# Side-chain edits in a minibinder against an Erythrobacter STAS/SEC14 domain-containing protein

Target sequence: MIVIAPSHSVVLYEELAEVHFSISGFWDLEGMTAFLGKLDATSLPLVKARRPIVVFGDFTDFVPQDRATGDAIRAQLLNAQKFGLRRVSIIGASALVKMQYRRLSDGIEVQFFDDKITALSWLREVRL

Starting binder, 77 residues: QNESSARELFERLVRLFQDFLKDPEGFNDEEVDRLFEAFFQLVRMVMSSGDPEMQKRFERLMERMREFEEEEERSRQ

The site on the target combined a helical face, bearing Ala95, Leu96, Met99, Gln100 and Arg103, with a stretch from Val63 to Arg67, the loop residue Phe26 and the N-terminus. The binder met it with three helices, chiefly the second. All structures and binding changes described here were computed by a predictive model, and none was measured.

## Tyrosine in place of Phe36

The first trial added a hydroxyl to the binder's Phe36, which lay against the target's Pro64, Leu96, Met99, Gln100 and Arg103. Binding was predicted to weaken. The variant could not be placed reliably, but a hydroxyl may have been costly to bury there.

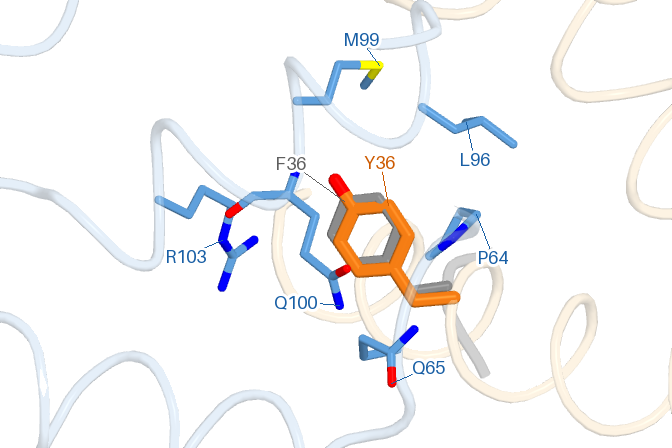
Tyrosine in place of Phe36 near the target's Pro64, Leu96 and Met99, with the old side chain gray, the new orange and target residues blue. Throughout, dashed lines are the polar contacts of just the one model drawn; the text follows the consensus of the predictions, so the two can differ.

## Valine in place of Phe36

With valine replacing the same ring, the binder was expected to hold the target about as firmly. Val36 reached only the target's Pro64 and Leu96, while the binder's Phe20 and Leu35 gained contact with Leu96, perhaps compensating. The starting design remained the current lead.

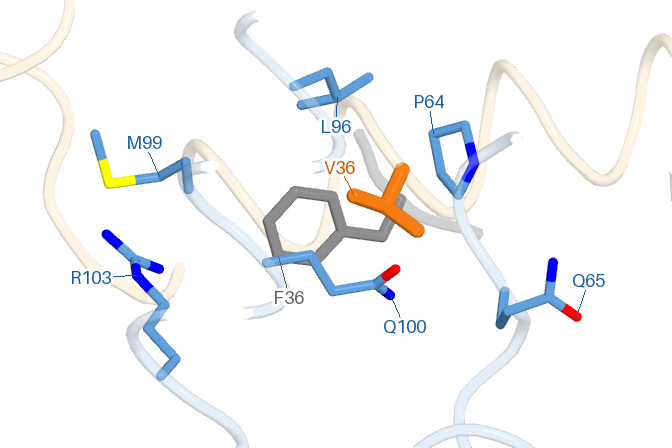
Valine in place of Phe36, with the target's Pro64, Leu96 and Met99.

## Glutamine in place of Phe58 and Glu69

The binder's Phe58 touched the target's Ile2, while Glu69 lay against Ser94 and Ala95, hydrogen-bonded to the Ala95 backbone and paired with Lys98. Changing both to glutamine reduced predicted affinity. No trustworthy pose emerged, and either the lost ring or the lost charge could have been responsible.

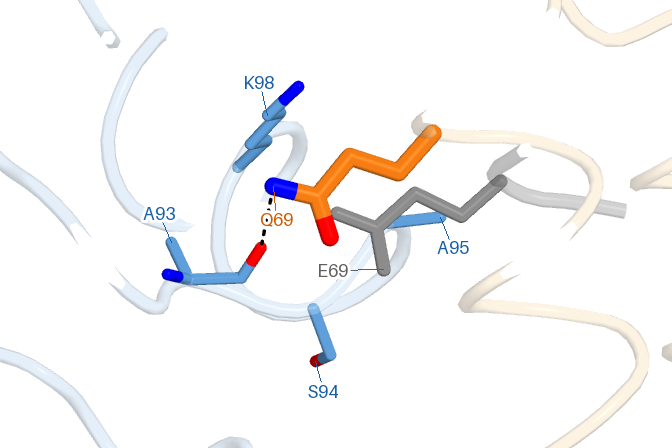
Glutamine in place of Glu69, with the target's Ser94, Ala95 and Lys98.

## Arginine in place of Phe17, proline in place of Glu59

The binder's Phe17 rested on the target's Leu96, and Glu59 on Ile2. The prediction was that these edits would weaken binding, and the pose was uncertain. Arginine brought charge to a nonpolar contact, and proline may have distorted the third helix.

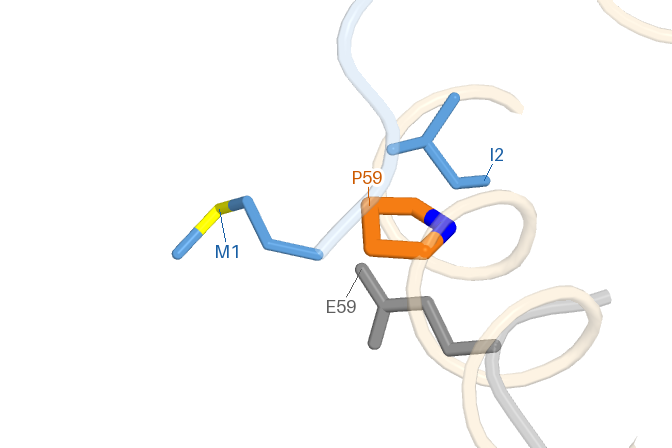
Proline in place of Glu59, overlaid on the earlier pose, with the target's Met1 and Ile2.

## Glutamate in place of Phe36, tryptophan in place of Met47

This trial changed the ring beside the target's Pro64 and Leu96, together with the binder's Met47, which touched Ile4 and Phe26. The modelled binder held the target less firmly and had no dependable placement. Buried charge or excess bulk could each have explained this.

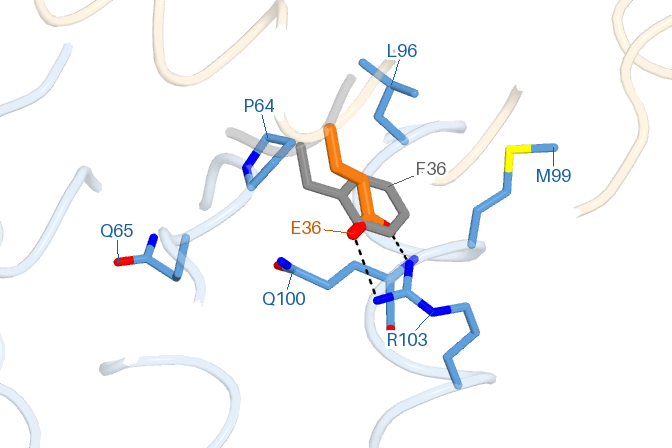
Glutamate in place of Phe36, with the target's Pro64, Leu96 and Met99.

## Valine in place of Phe40

The binder's Phe40 contacted the target's Phe26, Gln65 and Asp66. Valine here greatly enhanced predicted affinity, and the variant became the current lead. Val40 still touched Phe26 and Asp66, while the binder's Arg44 gained a salt bridge to Asp66, Phe17 reached Ala95 and Leu35 reached Leu96. Some contacts with the target's Arg103 disappeared. The smaller side chain probably let the helix settle better against the loops.

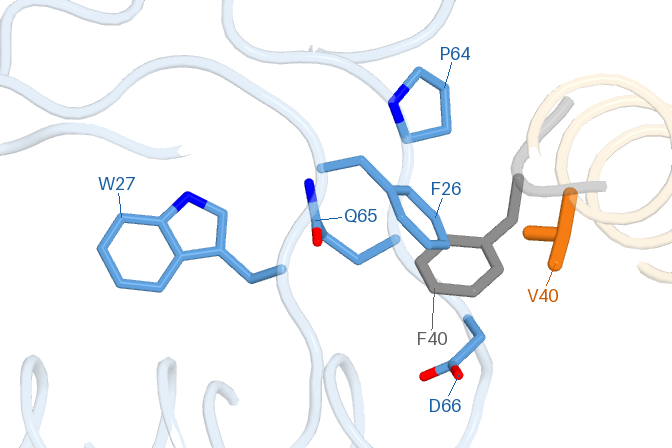
Valine in place of Phe40, with the target's Phe26, Gln65 and Asp66.

## Leucine in place of Asp33, isoleucine in place of Val40

The binder's Asp33 formed a salt bridge with the target's Arg103, and Val40 sat against Phe26 and Asp66. Binding was predicted to weaken sharply, with no reliable pose. The lost charge pair and the extra carbon at position 40 were both plausible causes.

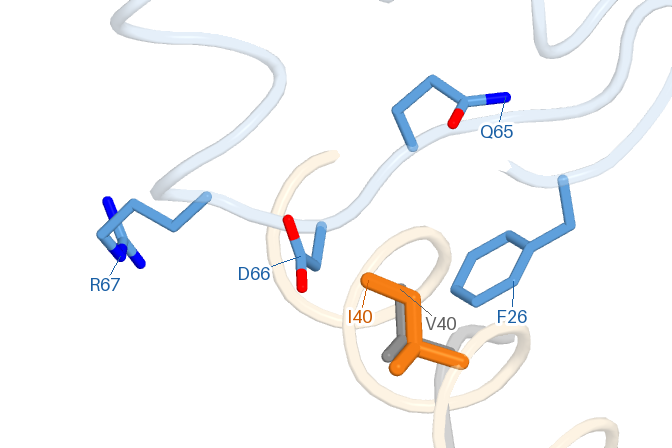
Isoleucine in place of Val40, with the target's Phe26, Asp66 and Arg67.

## Serine in place of Glu69

The binder's Glu69 touched the target's Ala95 and hydrogen-bonded to its backbone. With serine, the computed hold on the target was weaker. Ser69 bonded instead to Lys98 and the Ala93 backbone, and the binder's Phe17 left Ala95. The short side chain may have drawn the helix into a less favorable position despite the new bonds.

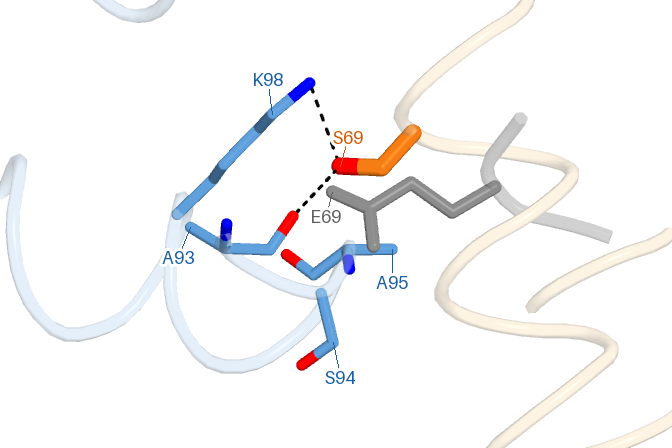
Serine in place of Glu69, with the old binder overlaid on the new pose beside the target's Ala93, Ala95 and Lys98.

## Leucine in place of Phe36, glutamine in place of Glu67

The binder's Phe36 now touched the target's Pro64, Met99 and Gln100, whereas its Glu67 made no lasting contact. The pair enhanced predicted affinity and was carried into the current lead. Leu36 kept all three partners, Gln67 stayed off the interface, and the binder's Met47 gained contact with Phe26. Leucine may have fitted more easily, although neither edit was tested alone.

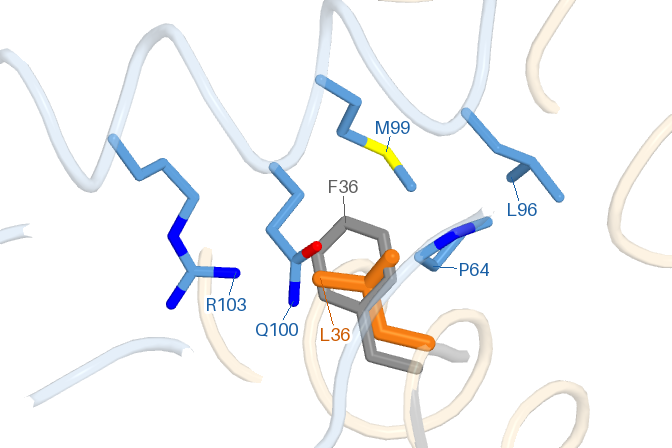
Leucine in place of Phe36, with the target's Pro64, Met99 and Gln100.

## Glutamate in place of Asp29, methionine in place of Leu35

The binder's Asp29 only grazed the target's Arg103, while Leu35 lay on Leu96 and Met99. The prediction was essentially unchanged binding, so neither edit was kept. Both replacements preserved the chemistry and contacts of their predecessors, which probably explained the tolerance.

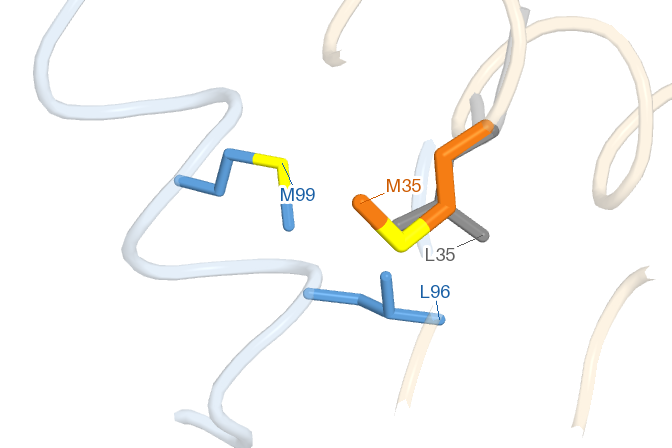
Methionine in place of Leu35, with the target's Leu96 and Met99.

## Tyrosine in place of Phe17, methionine in place of Gln55

The binder's Phe17 covered the target's Ala95 and Leu96, and Gln55 brushed Met1. The edited binder was expected to hold about as firmly, and the current lead stood. Tyr17 kept Leu96 and Met55 reached Ile4, but the binder's Leu35 and Leu36 lost Met99. Gains and losses may have cancelled.

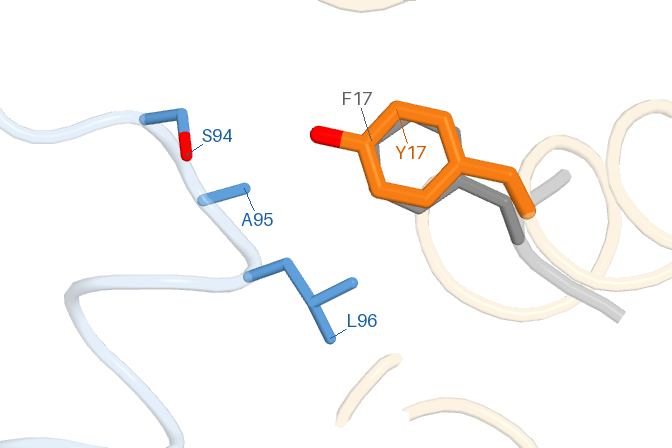
Tyrosine in place of Phe17, with the target's Ser94, Ala95 and Leu96.

## Leucine in place of Phe17, phenylalanine in place of Val40

This trial shrank the binder's side chain at the target's Ala95 and Leu96 and restored the ring beside Phe26 and Asp66. Predicted affinity fell steeply. Leu17 retained only Leu96. Phe40 kept valine's partners, but the binder's Arg44 lost Asp66. Given the earlier single edit at position 40, renewed crowding there was the likelier cause.

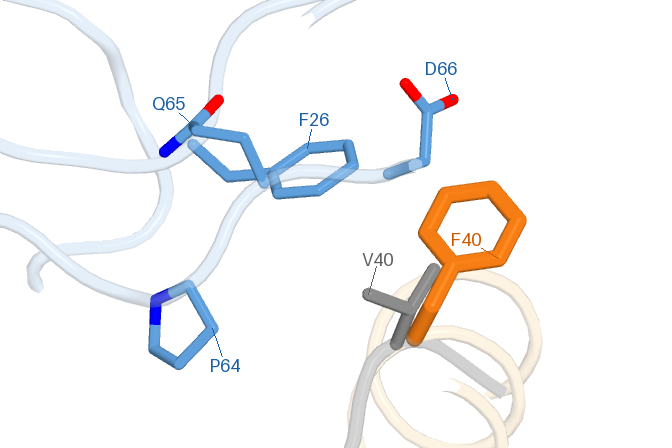
Phenylalanine in place of Val40, with the target's Phe26, Pro64 and Asp66.

## Serine in place of Phe17, aspartate in place of Glu69

Both binder residues touched the target's Ala95; Phe17 also met Leu96, and Glu69 met Ser94 and bonded to the Ala95 backbone. Binding was predicted to weaken. Ser17 made no lasting contact, and Asp69 touched Ala95 without the hydrogen bond. Both side chains were probably too short, though their effects could not be separated.

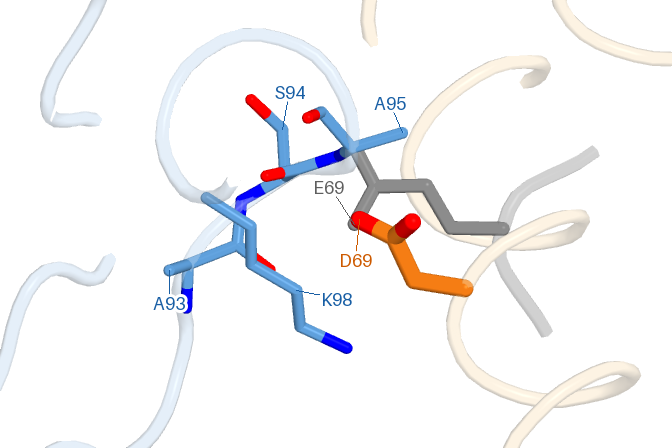
Aspartate in place of Glu69, with the old binder overlaid on the new pose beside the target's Ser94, Ala95 and Lys98.

## Leucine in place of Phe17, tyrosine in place of Phe20

The binder's Phe17 lay on the target's Ala95 and Leu96, and Phe20 on Met99. With both replaced, the modelled hold was about as firm, leaving the current lead unchanged. Leu17 kept Leu96 and Tyr20 kept Met99. This tolerance further implicated Phe40 in the earlier loss involving Leu17.

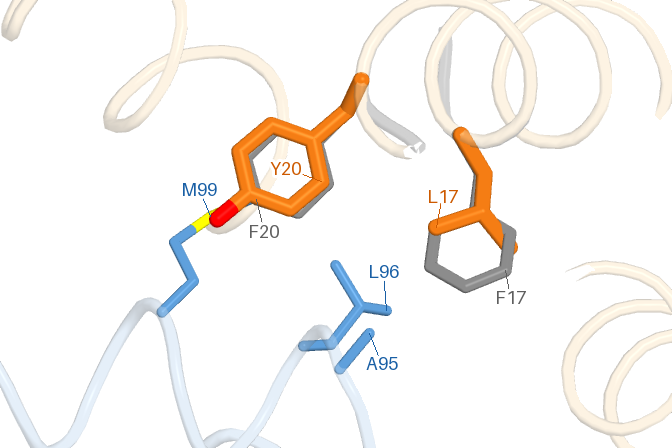
Leucine in place of Phe17 and tyrosine in place of Phe20, with the target's Ala95, Leu96 and Met99.

## Isoleucine in place of Phe39, lysine in place of Val40

The binder's Phe39 bridged the target's Val63, Pro64 and Leu96, next to Val40 at Phe26 and Asp66. The pair greatly reduced predicted affinity and left the pose unresolved. Isoleucine may have underfilled the first site, or lysine overfilled the second despite the nearby acid.

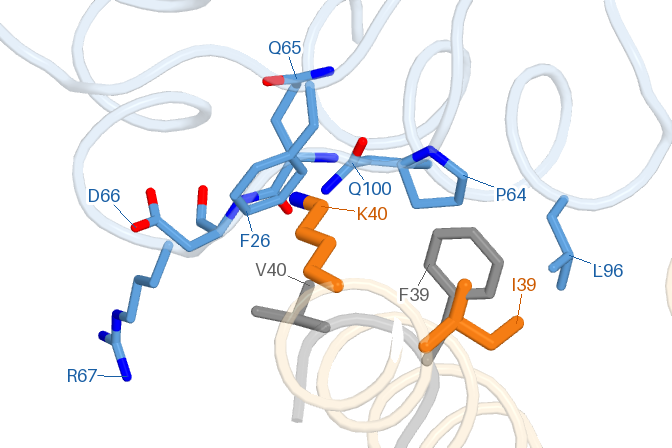
Isoleucine in place of Phe39 and lysine in place of Val40, overlaid on the earlier pose, with the target's Phe26, Pro64, Asp66 and Leu96.

## Serine in place of Phe39, aspartate in place of Met65

The binder's Phe39 and Met65 both touched the target's Leu96, with Phe39 also reaching Val63 and Pro64. The prediction was weaker binding. Ser39 retained only Pro64, and Asp65 left Leu96 to hydrogen-bond with Ser94 and the Ala95 backbone. These bonds apparently did not repay the lost nonpolar packing.

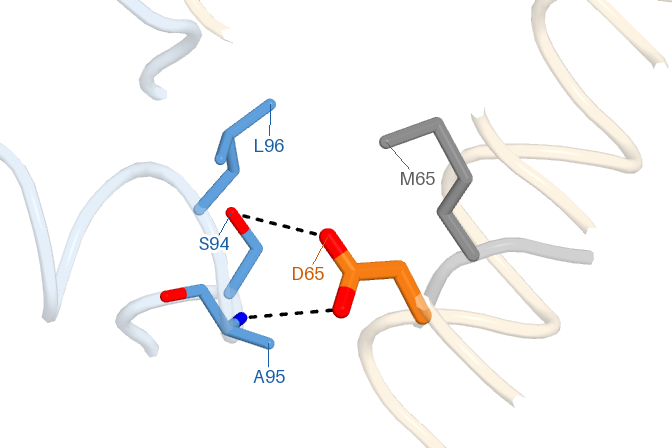
Aspartate in place of Met65, with the old binder overlaid on the new pose beside the target's Ser94, Ala95 and Leu96.

## Tyrosine in place of Phe20, asparagine in place of Arg44

The binder's Phe20 touched the target's Met99, and Arg44 formed a salt bridge with Asp66. With these edits, the binder was predicted to hold more firmly, and it became the current lead. Tyr20 kept Met99, while Asn44 merely skimmed Phe26. The salt bridge thus appeared dispensable, but the contacts did not explain the gain, and neither edit was isolated.

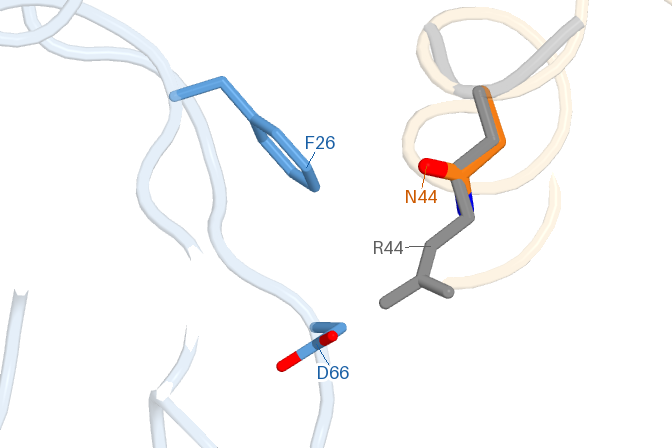
Asparagine in place of Arg44, with the target's Phe26 and Asp66.

## Glutamate in place of Ser4, isoleucine in place of Val32

The binder's Ser4 had no lasting target contact, while Val32 lay against the target's Met99 and Arg103. The edits were roughly neutral for predicted affinity and were not kept. Glu4 stayed clear of the target and Ile32 retained both partners, suggesting room for an extra carbon.

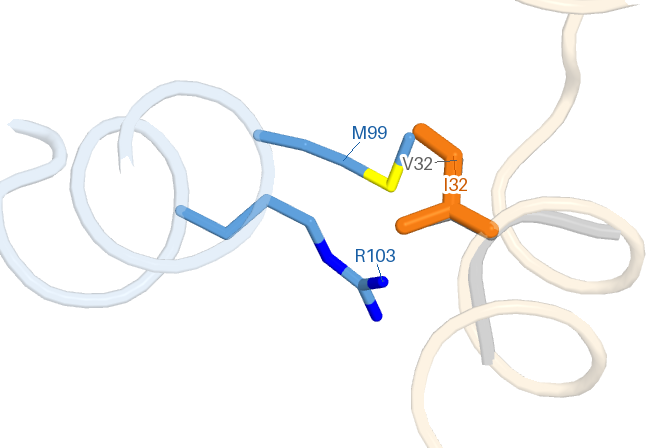
Isoleucine in place of Val32, with the target's Met99 and Arg103.

## What the predictions favored

The best design carried Tyr20, Leu36, Val40, Asn44 and Gln67. Its interface was modelled confidently, and its predicted binding far exceeded that of the starting design.

Final sequence: QNESSARELFERLVRLFQDYLKDPEGFNDEEVDRLLEAFVQLVNMVMSSGDPEMQKRFERLMERMRQFEEEEERSRQ

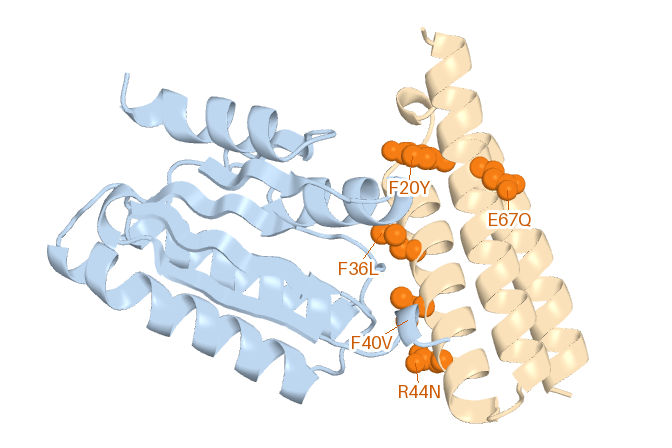
The final complex, with the target pale blue, the binder pale orange and side chains differing from the start as orange spheres.

The predictions favored a nonpolar surface over the target's Pro64, Leu96 and Met99, supplied by binder positions 17, 20, 32, 35, 36, 39 and 65. Leucine suited position 36, and every variant that lost Phe39 fared worse, though each carried a second edit. Positions 17, 20, 32 and 35 tolerated similar, largely hydrophobic replacements.

The clearest preference was for small, nonpolar valine at binder position 40, which joined Val43 and Met47 against the target's Phe26. At the edges, the favored design kept Asp33 and Glu37 opposite the target's arginines, and a glutamate at position 69 long enough to reach the Ala95 backbone. The predictions argued against bulk at position 40, hydroxyl or charged groups at 36, shortening Glu69, and trading packing on Leu96 for extra hydrogen bonds.